# Minibinder against a chitin-binding type-3 domain

## Target and starting design

The target was a chitin-binding type-3 domain-containing protein from *Pseudoroseomonas aestuarii*; the stretch used may be one domain of a longer chain. Domains of this family are best known for helping enzymes hold on to chitin.

Target sequence: MSNGWQPISTAYRTGHWINARWPGPDGVLVEGRCHWSTDCAGGGWTTDPNGTEAGQVCPVDWRPAERTPNSDWIEAGKRMEG

The binder was a minibinder of 88 residues, built largely from β-strands joined by loops.

Starting design: PLPVKYIYPQPKGSEEAFELPIRRKSDSAVLIEVDGNNYLFDFDKKTAKVYLRIAKDEYEFVGTYKVYKLMDGVYMVVFNGNRLFIEA

Predicted complex (target, then binder):
Amino acid sequence: MSNGWQPISTAYRTGHWINARWPGPDGVLVEGRCHWSTDCAGGGWTTDPNGTEAGQVCPVDWRPAERTPNSDWIEAGKRMEG
Amino acid sequence: PLPVKYIYPQPKGSEEAFELPIRRKSDSAVLIEVDGNNYLFDFDKKTAKVYLRIAKDEYEFVGTYKVYKLMDGVYMVVFNGNRLFIEA
Repeated sequence: MSNGWQPISTAYRTGHWINARWPGPDGVLVEGRCHWSTDCAGGGWTTDPNGTEAGQVCPVDWRPAERTPNSDWIEAGKRMEG
Repeated sequence: PLPVKYIYPQPKGSEEAFELPIRRKSDSAVLIEVDGNNYLFDFDKKTAKVYLRIAKDEYEFVGTYKVYKLMDGVYMVVFNGNRLFIEA
């Protein structure tokens, strides 16, 4: 149910990978993975795993990346934390 | 040291955790962006030393945090109210 595209303004800026779409050089939307990085001046979305401006993109929308821990990890974490 | 393969923050208020890109200084020391700041986490099996990156190649020690073992190959640290899951 969360597989629809959402405006980029709603994306978490925690540095994790998201799927996003941005205009390419010809104006056609390119889909890829990017993450928020404060190593881009003033903060920015980048495809570079190291968070540099070399991979900076300006996405218009996003959706969650596919790789996430299952609920067993989250429940174990809640129990362990206390 | 605890070698890190993947790290997944669960942000405050989220029911899900999400994969971070691997930004590493060593097998067990990874740079993690949390709440708009970049932190170097130097993981051991029982503790993590955490440093705030204040500039390129300049770090300020923040503290030592407990590493919880959740199951084989899965660990967790709690930092600023975020659960950070570590797959080792």

The site on the target combined three kinds of surface. A helical stretch ran from Asp72 to Glu81 and included Trp73, Ile74, Gly77, Lys78 and Met80. Strand residues Arg33, His35, Trp36 and Ser37 formed a second part. Loops supplied the rest, among them Thr14, His16, Trp17, Thr38, Asp39, Pro49, Asn50, Arg67 and Pro69. The site was therefore rich in aromatic rings but also carried charges of both signs.

The starting design met this surface in two main regions. Its loop from Ala17 to Arg23 lay along the target's loops and strands, while its later strands, including Tyr68, Leu70, Met71, Arg83 and Phe85, covered the helical stretch.

All structures and effects described here were computed from models of the interface; none was measured in the laboratory. Each step was compared with the working design, meaning the best one so far. An edit was kept only if it ranked better.

## Step 1: Glu19→Tyr

Glu19, in the binder's long contact loop, was replaced by Tyr, and predicted affinity fell. The edit was dropped.

In the working design, Glu19 made a salt bridge with target Arg33, lay against target Trp17 and shared a backbone-to-backbone hydrogen bond with that same Trp. The Tyr19 variant gave no reliable model of the complex, so its own contacts could not be read. A likely reason for the drop is charge: Tyr is neutral and cannot replace an acid facing an arginine.

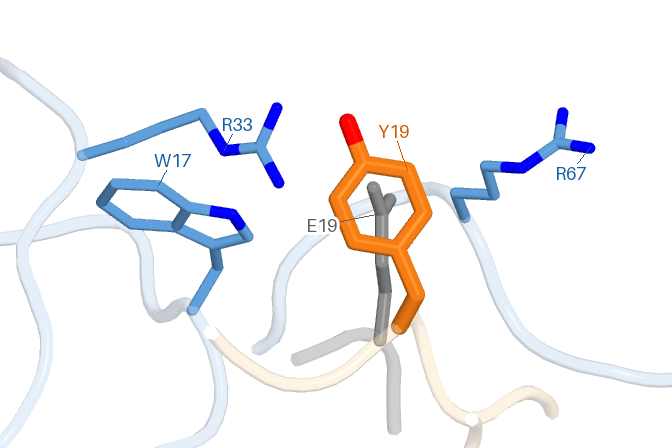
Glu19→Tyr laid onto the earlier design's pose, with the old side chain in gray, the new one in orange and target residues Trp17, Arg33 and Arg67 in blue. Here and below, any dashes link polar atoms that lie close in one sampled model; only those that persist from model to model count as bonds in the text.

## Step 2: Asn38→His

This step changed Asn38, on the binder's third strand, to His. The edit was expected to enhance affinity, and it was carried forward.

The modelled contacts changed little. Asn38 had only grazed target Thr38 and Asp39, and His38 did the same. The contacts alone therefore do not explain the gain. One possibility is that His, which is larger and can carry a positive charge, suited the neighborhood of the acidic Asp39 better than neutral Asn.

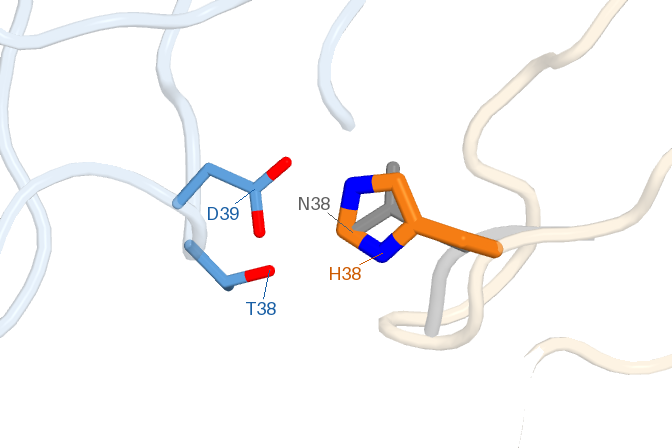
Asn38→His, shown with target residues Thr38 and Asp39.

## Step 3: Arg83→Asn

Arg83, on the binder's last strand, became Asn. Predicted affinity was much lower, and the working design stayed as it was.

Arg83 had formed a salt bridge with target Glu81 and lay against target Gly77 and Lys78, near the end of the helical stretch. With Asn83, the model no longer settled on a trustworthy arrangement. Asn is shorter and uncharged, so the loss of the ionic pair with Glu81 probably contributed.

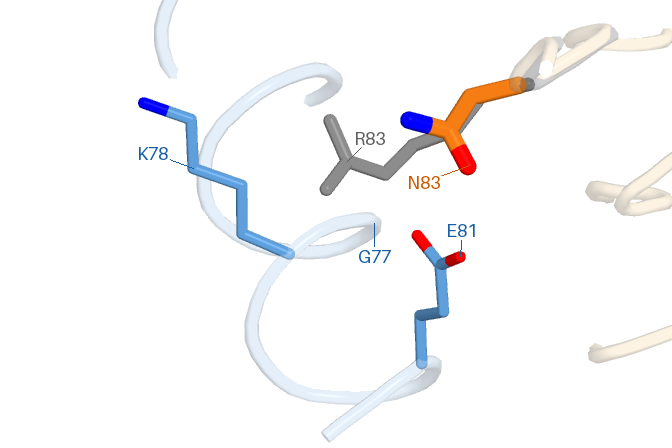
Arg83→Asn laid onto the earlier design's pose, with target residues Gly77, Lys78 and Glu81.

## Step 4: Ala17→Val

Ala17, at the start of the contact loop, was exchanged for Val. The variant ranked worse than the working design and was set aside.

Ala17 had rested against target Pro69. Val17 instead touched target Asn70 and Ile74, so the edit moved the contact rather than removing it. Elsewhere, a hydrogen bond between binder Glu33 and target Thr38 disappeared. The extra bulk of Val may have disturbed a spot that suited a small side chain.

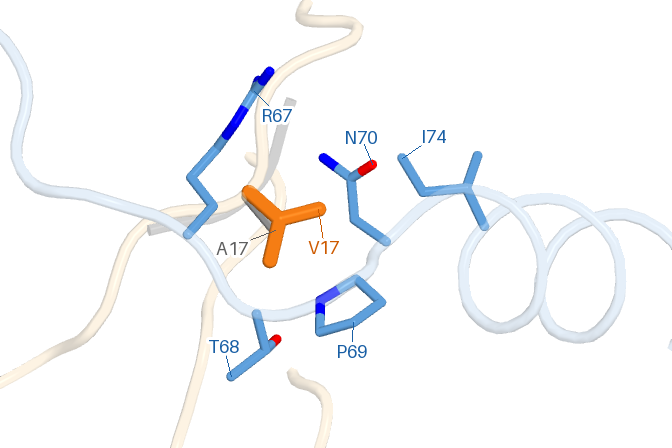
Ala17→Val, shown with target residues Arg67, Thr68, Pro69, Asn70 and Ile74.

## Step 5: Phe85→Asn

At position 85, on the binder's last strand, Phe gave way to Asn. The edit was expected to reduce affinity strongly, and Phe85 was retained.

Phe85 had lain against target Trp73 and Ile74, two of the most hydrophobic residues on the helical stretch. No dependable pose came out for the Asn85 variant, so there were no new contacts to compare. The likely cause is polarity: a small polar side chain offers little to an aromatic ring and an aliphatic one.

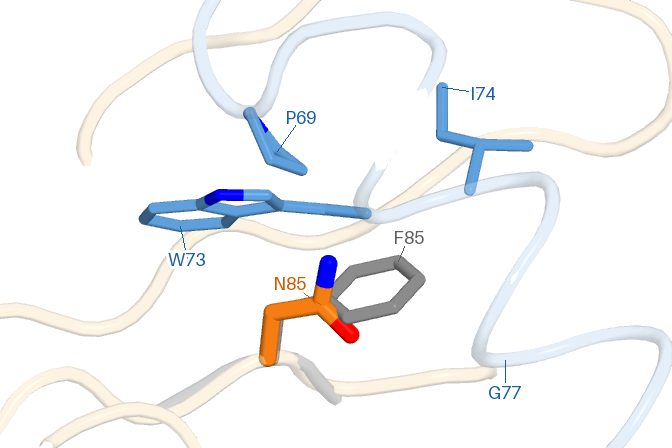
Phe85→Asn laid onto the earlier design's pose, with target residues Pro69, Trp73, Ile74 and Gly77.

## Step 6: Asn37→Val

Next came Asn37, beside His38 on the third strand, which was changed to Val. Predicted affinity rose, and the working design now carried Asn38→His/Asn37→Val.

Neither Asn37 nor Val37 held a lasting contact with the target, so any benefit must have been indirect. Two contacts did appear elsewhere: binder Arg23 formed a hydrogen bond with target Ser37, and binder Asp35 came to rest against target Thr14. These may account for part of the gain, but the model does not show how the edit led to them.

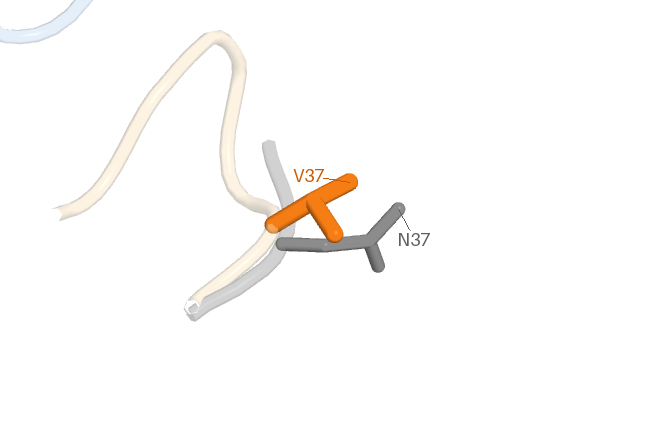
Asn37→Val, where no target residue is close enough to be drawn.

## Step 7: Ser14→Leu

Ser14 sits in a binder loop, just ahead of the residues that meet the target. Replacing it with Leu made the design rank far worse, and the edit was rejected.

Ser14 had no steady contact with the target, so no interface interaction was there to be lost directly. The Leu14 variant failed to give a reliable complex. The contacts do not explain this, though a larger, greasy side chain in place of a small polar one may have upset the loop itself.

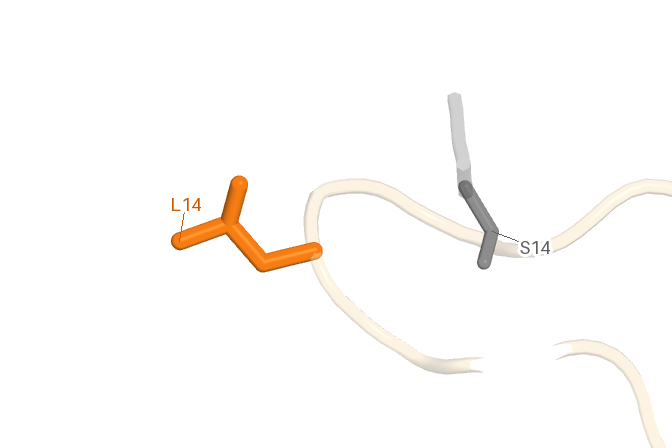
Ser14→Leu laid onto the earlier design's pose, where no target residue is close enough to be drawn.

## Step 8: Glu87→His

Glu87, near the end of the binder's last strand, was turned into His. Predicted affinity was lower than for the working design, which kept its Glu.

Both side chains lay against target Trp73, so the listed contact survived the edit and does not explain the result. Glu87 had also paired with target Arg67 in the starting design, though not in the working design at this point. Losing a negative charge in that area is a possible, unproven, reason.

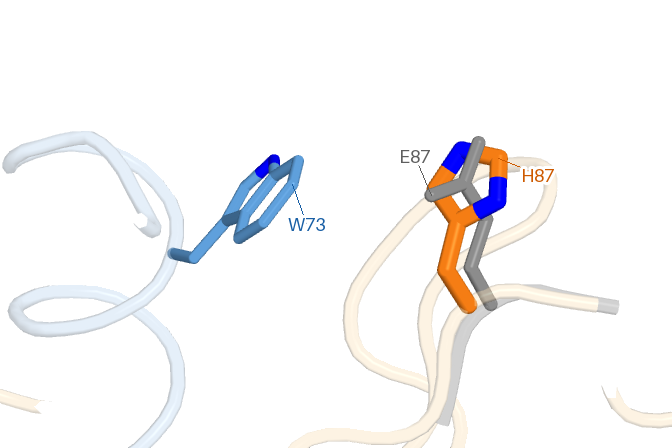
Glu87→His, shown with target residue Trp73.

## Step 9: Glu33→Val

On the second strand, the binder's Glu33 was replaced by Val. This was expected to reduce affinity by a large margin, and the edit was not kept.

Glu33 had been one of the busiest side chains in the interface. It formed hydrogen bonds with target Ser37 and Thr38, including one to the backbone of Thr38, and also lay against Ser37. Val33 held no steady contact at all. Its nonpolar side chain cannot form such hydrogen bonds, which probably explains much of the drop.

The rest of the interface shifted too. Binder Glu19 gained a salt bridge with target Arg67, but three interactions vanished: Glu15 with target Lys78, Arg23 with target Ser37, and the backbone pairing of Asp35 with target Thr14.

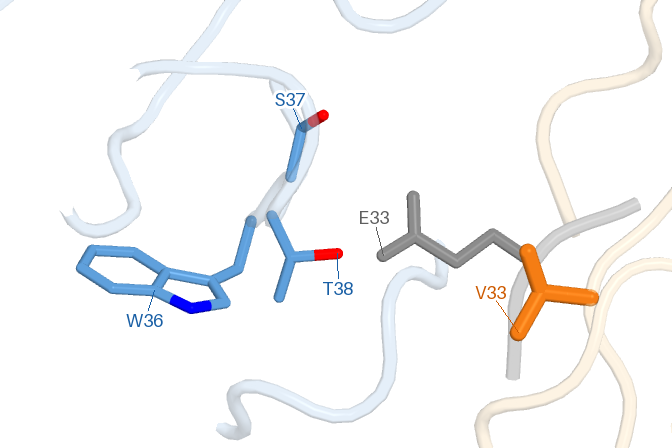
Glu33→Val, shown with target residues Trp36, Ser37 and Thr38.

## Step 10: Pro9→Ile

Pro9, on the binder's first strand, was changed to Ile. The variant ranked better, so the working design became Asn38→His/Asn37→Val/Pro9→Ile.

Pro9 had made no steady contact with the target, whereas Ile9 lay against target Thr14. Binder Glu19 also gained a salt bridge with target Arg67, and binder Glu33 now touched target Thr38. Against this, the hydrogen bonds from binder Arg23 and Glu33 to target Ser37 were lost, as was the contact between binder Asp35 and target Thr14. The new nonpolar contact made by Ile9 is a plausible source of the gain, but the mixed changes around it leave some doubt.

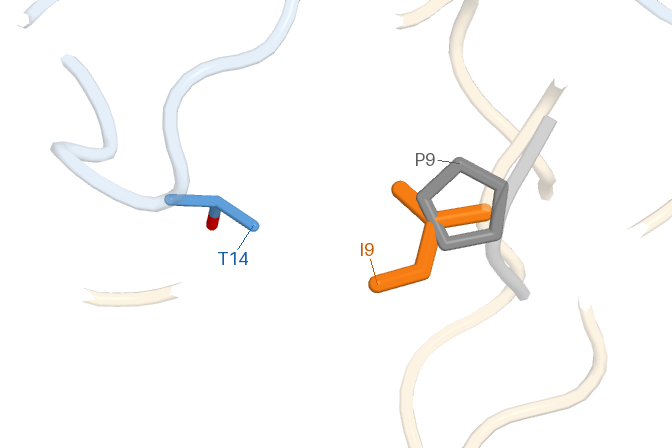
Pro9→Ile, shown with target residue Thr14.

## Step 11: Glu15→Asp

Here the loop residue Glu15 was shortened to Asp. Predicted affinity stayed about the same, and the working design was left unchanged.

Glu15 had formed a salt bridge with target Lys78. Asp15 kept the negative charge but lost that pairing, leaving only a faint contact with target Ile74. The shorter side chain may simply not have reached the lysine. That the ranking hardly moved suggests the salt bridge added little in the model.

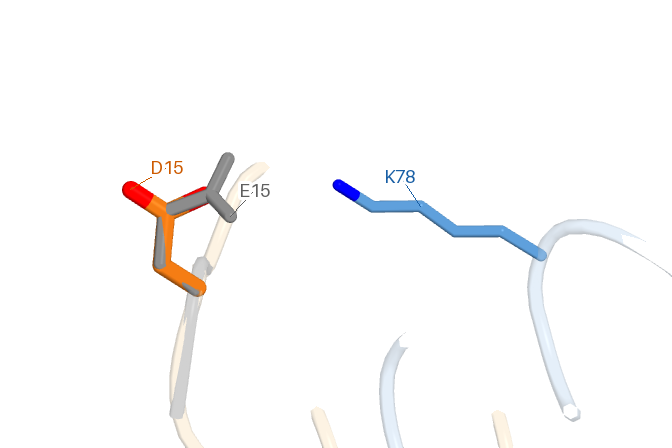
Glu15→Asp, shown with target residue Lys78.

## Step 12: Pro21→Gln

Pro21, in the middle of the binder's contact loop, was exchanged for Gln. Predicted affinity fell sharply, and Pro21 stayed.

Pro21 had touched four target residues: His16, Trp17, His35 and Pro49. Gln21 kept its contacts with Trp17 and Pro49 and added a hydrogen bond to Trp17, but let go of both histidines. The new hydrogen bond evidently did not make up for the change. A flexible polar side chain was probably a poorer match than compact, nonpolar Pro for this ring-lined surface.

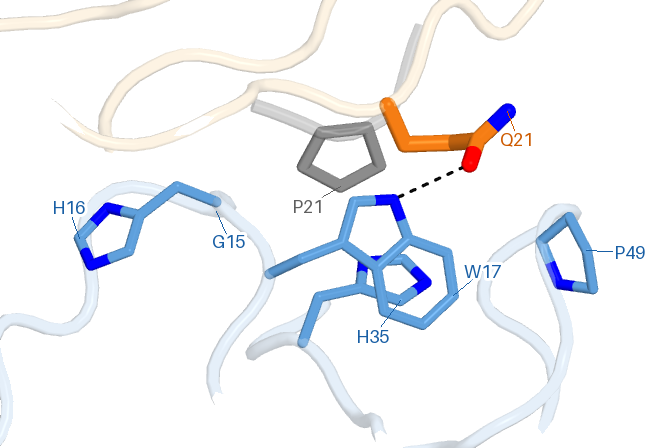
Pro21→Gln, shown with target residues Gly15, His16, Trp17, His35 and Pro49.

## Step 13: His38→Tyr

Position 38 was revisited, this time with Tyr in place of His. The edit was expected to reduce affinity, and His38 was kept.

In the working design, His38 formed a hydrogen bond with target Asp39. Tyr38 bonded to target Ser37 instead and only lay against Asp39. Three contacts elsewhere were lost: binder Ile9 with target Thr14, binder Glu33 against target Ser37, and the backbone pairing of binder Asp35 with target Thr14. Tyr is aromatic like His but bulkier, and it cannot take on a positive charge beside Asp39, which may be why it did less well.

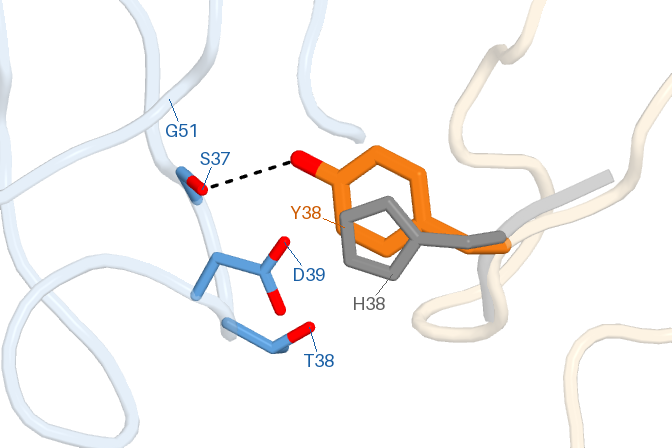
His38→Tyr, shown with target residues Ser37, Thr38, Asp39 and Gly51.

## Step 14: Tyr68→His

Tyr68, on the binder's sixth strand, became His. This left predicted affinity essentially level, so the edit was not adopted.

Tyr68 had lain against target Met80, near the end of the helical stretch, and His68 did likewise. With the one contact preserved, a flat result is unsurprising. The smaller ring seems to have been enough to cover the methionine.

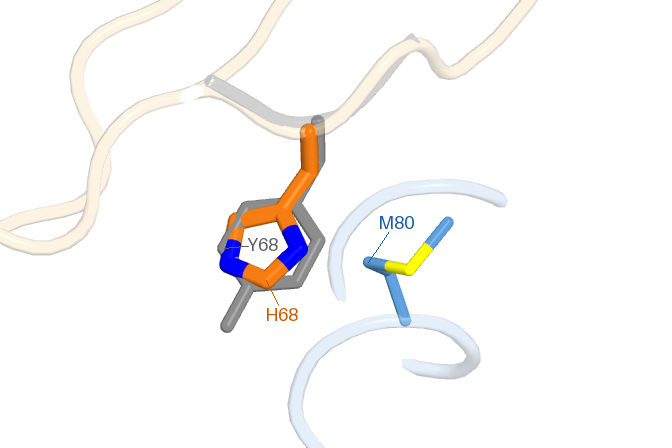
Tyr68→His, shown with target residue Met80.

## Step 15: Arg83→Ile

Arg83 was tested again, now as Ile. The variant ranked worse, and the arginine remained.

The salt bridge with target Glu81 was gone, as was the contact with target Lys78; Ile83 only brushed target Gly77. Like Asn in the earlier step, Ile has no charge to offer Glu81. The drop was less severe than with Asn, but both results point to the same need for a positive side chain.

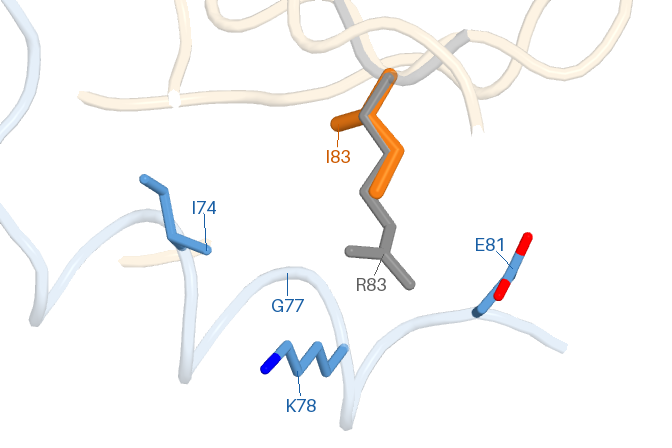
Arg83→Ile, shown with target residues Ile74, Gly77, Lys78 and Glu81.

## Step 16: Ala55→Lys

Ala55, on the binder's fourth strand, was replaced by Lys. Predicted affinity was practically unchanged, and Ala55 was retained.

Neither residue had a steady contact with the target. The added positive charge found no partner there, which fits the neutral outcome.

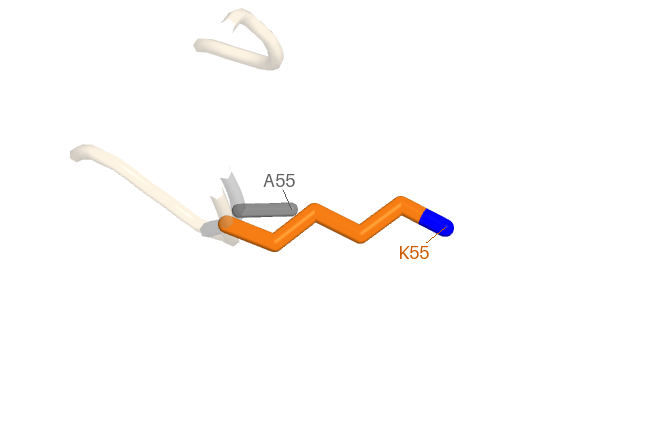
Ala55→Lys, where no target residue is close enough to be drawn.

## Step 17: His38→Asn

This step restored the starting residue, Asn, at position 38. Predicted affinity was lower, and the working design kept His38.

The hydrogen bond between His38 and target Asp39 was lost, and Asn38 merely skimmed target Thr38 and Asp39. The same three contacts disappeared elsewhere as with Tyr38: those of binder Ile9 and Asp35 with target Thr14, and that of binder Glu33 with target Ser37. His was thus preferred over Asn both before and after the edits at positions 37 and 9. Its capacity for positive charge near Asp39 remains a reasonable explanation.

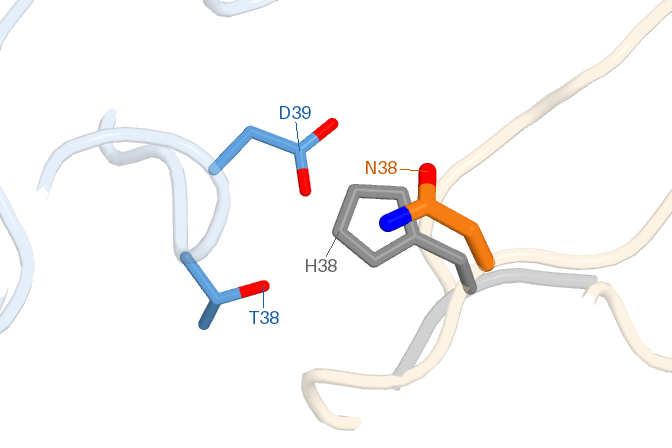
His38→Asn, shown with target residues Thr38 and Asp39.

## Step 18: Glu15→Phe

Glu15 was next swapped for Phe, a much larger change than the earlier one to Asp. Even so, the variant ranked level with the working design and was not carried forward.

The salt bridge with target Lys78 was lost again, and Phe15 had only a marginal contact with target Ile74. Binder Glu33 gained a hydrogen bond to target Ser37 but no longer lay against target Thr38. Two very different replacements gave the same flat result, so position 15 appears to matter little for predicted affinity.

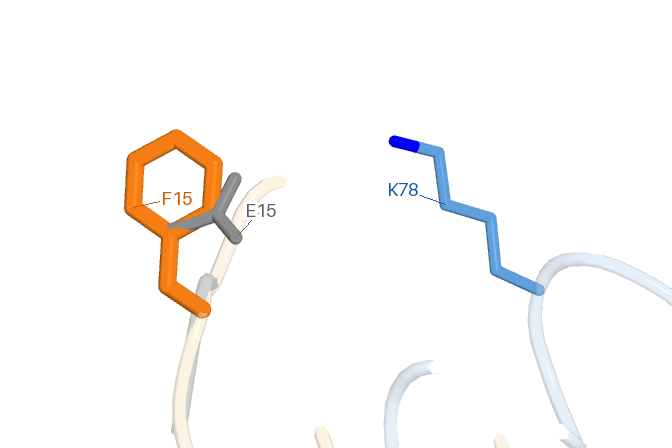
Glu15→Phe, shown with target residue Lys78.

## Step 19: Tyr68→Leu

Tyr68 was changed once more, to Leu. No clear shift in predicted affinity followed, and Tyr68 stayed in place.

Leu68 still lay against target Met80, just as Tyr68 and His68 had. Contact with this methionine evidently did not depend on an aromatic ring.

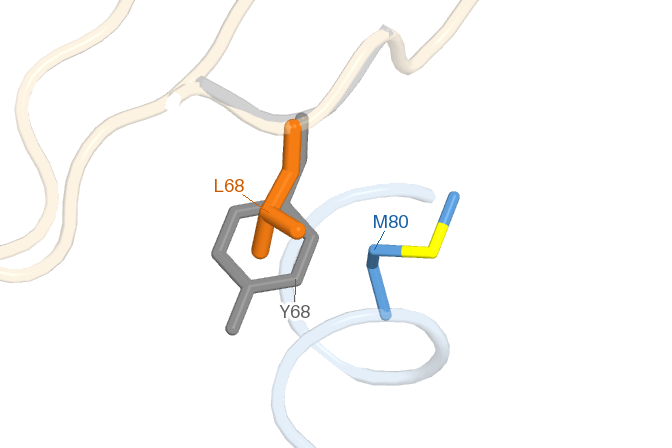
Tyr68→Leu, shown with target residue Met80.

## Final design

The best design overall was the working design from step 10, carrying Asn38→His/Asn37→Val/Pro9→Ile. Its predicted affinity was far higher than that of the starting design, and its interface was modelled with confidence.

Final design: PLPVKYIYIQPKGSEEAFELPIRRKSDSAVLIEVDGVHYLFDFDKKTAKVYLRIAKDEYEFVGTYKVYKLMDGVYMVVFNGNRLFIEA

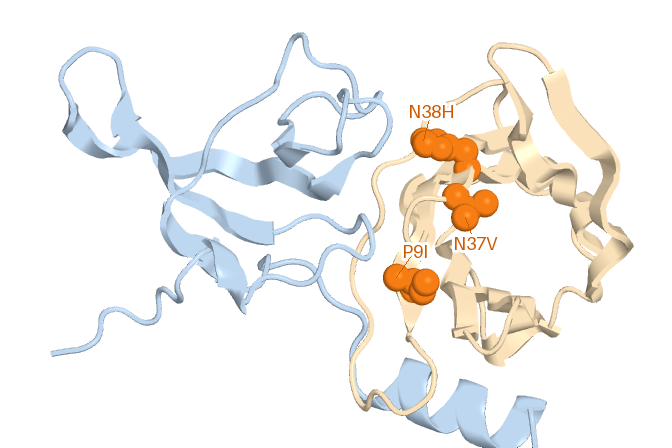
The whole final complex, with the target in pale blue, the binder in pale orange and the side chains that differ from the start as orange spheres.

## What this target wants from a binder

The predictions favor a binder that matches both the greasy and the charged parts of the site. On the helical stretch, Phe85 should stay hydrophobic, and probably aromatic, against target Trp73 and Ile74; polar Asn was strongly disfavored. Beside it, Arg83 should keep its positive charge for target Glu81, since both neutral replacements ranked worse. Position 68 is more forgiving: Tyr, His and Leu all covered target Met80 about equally well.

In the contact loop, the predictions favor compact, nonpolar Pro21 against target His16, Trp17, His35 and Pro49, and small Ala17 near target Pro69. Glu19 suits target Arg33, and in the final design it also pairs with target Arg67. Nearby, Glu33 is worth keeping for its hydrogen bonds to target Thr38. Each of these rests on a single replacement, so other side chains might still serve.

Position 38 favors His near target Asp39, over both Asn and Tyr. Ile9 adds a nonpolar contact with target Thr14, and Val37 helps without touching the target, for reasons that remain unclear.

The main things to avoid are removing charge at positions 19 and 83, putting a nonpolar residue at 33, and placing polar residues at 21 and 85. Ser14 and Glu87 are also best left alone, though their contacts do not show why. Positions 15 and 55 tolerated change and offer room for other goals. Arg23 and Arg53, which both pair with target Asp39 in the final model, were never varied, so their importance is still an open question.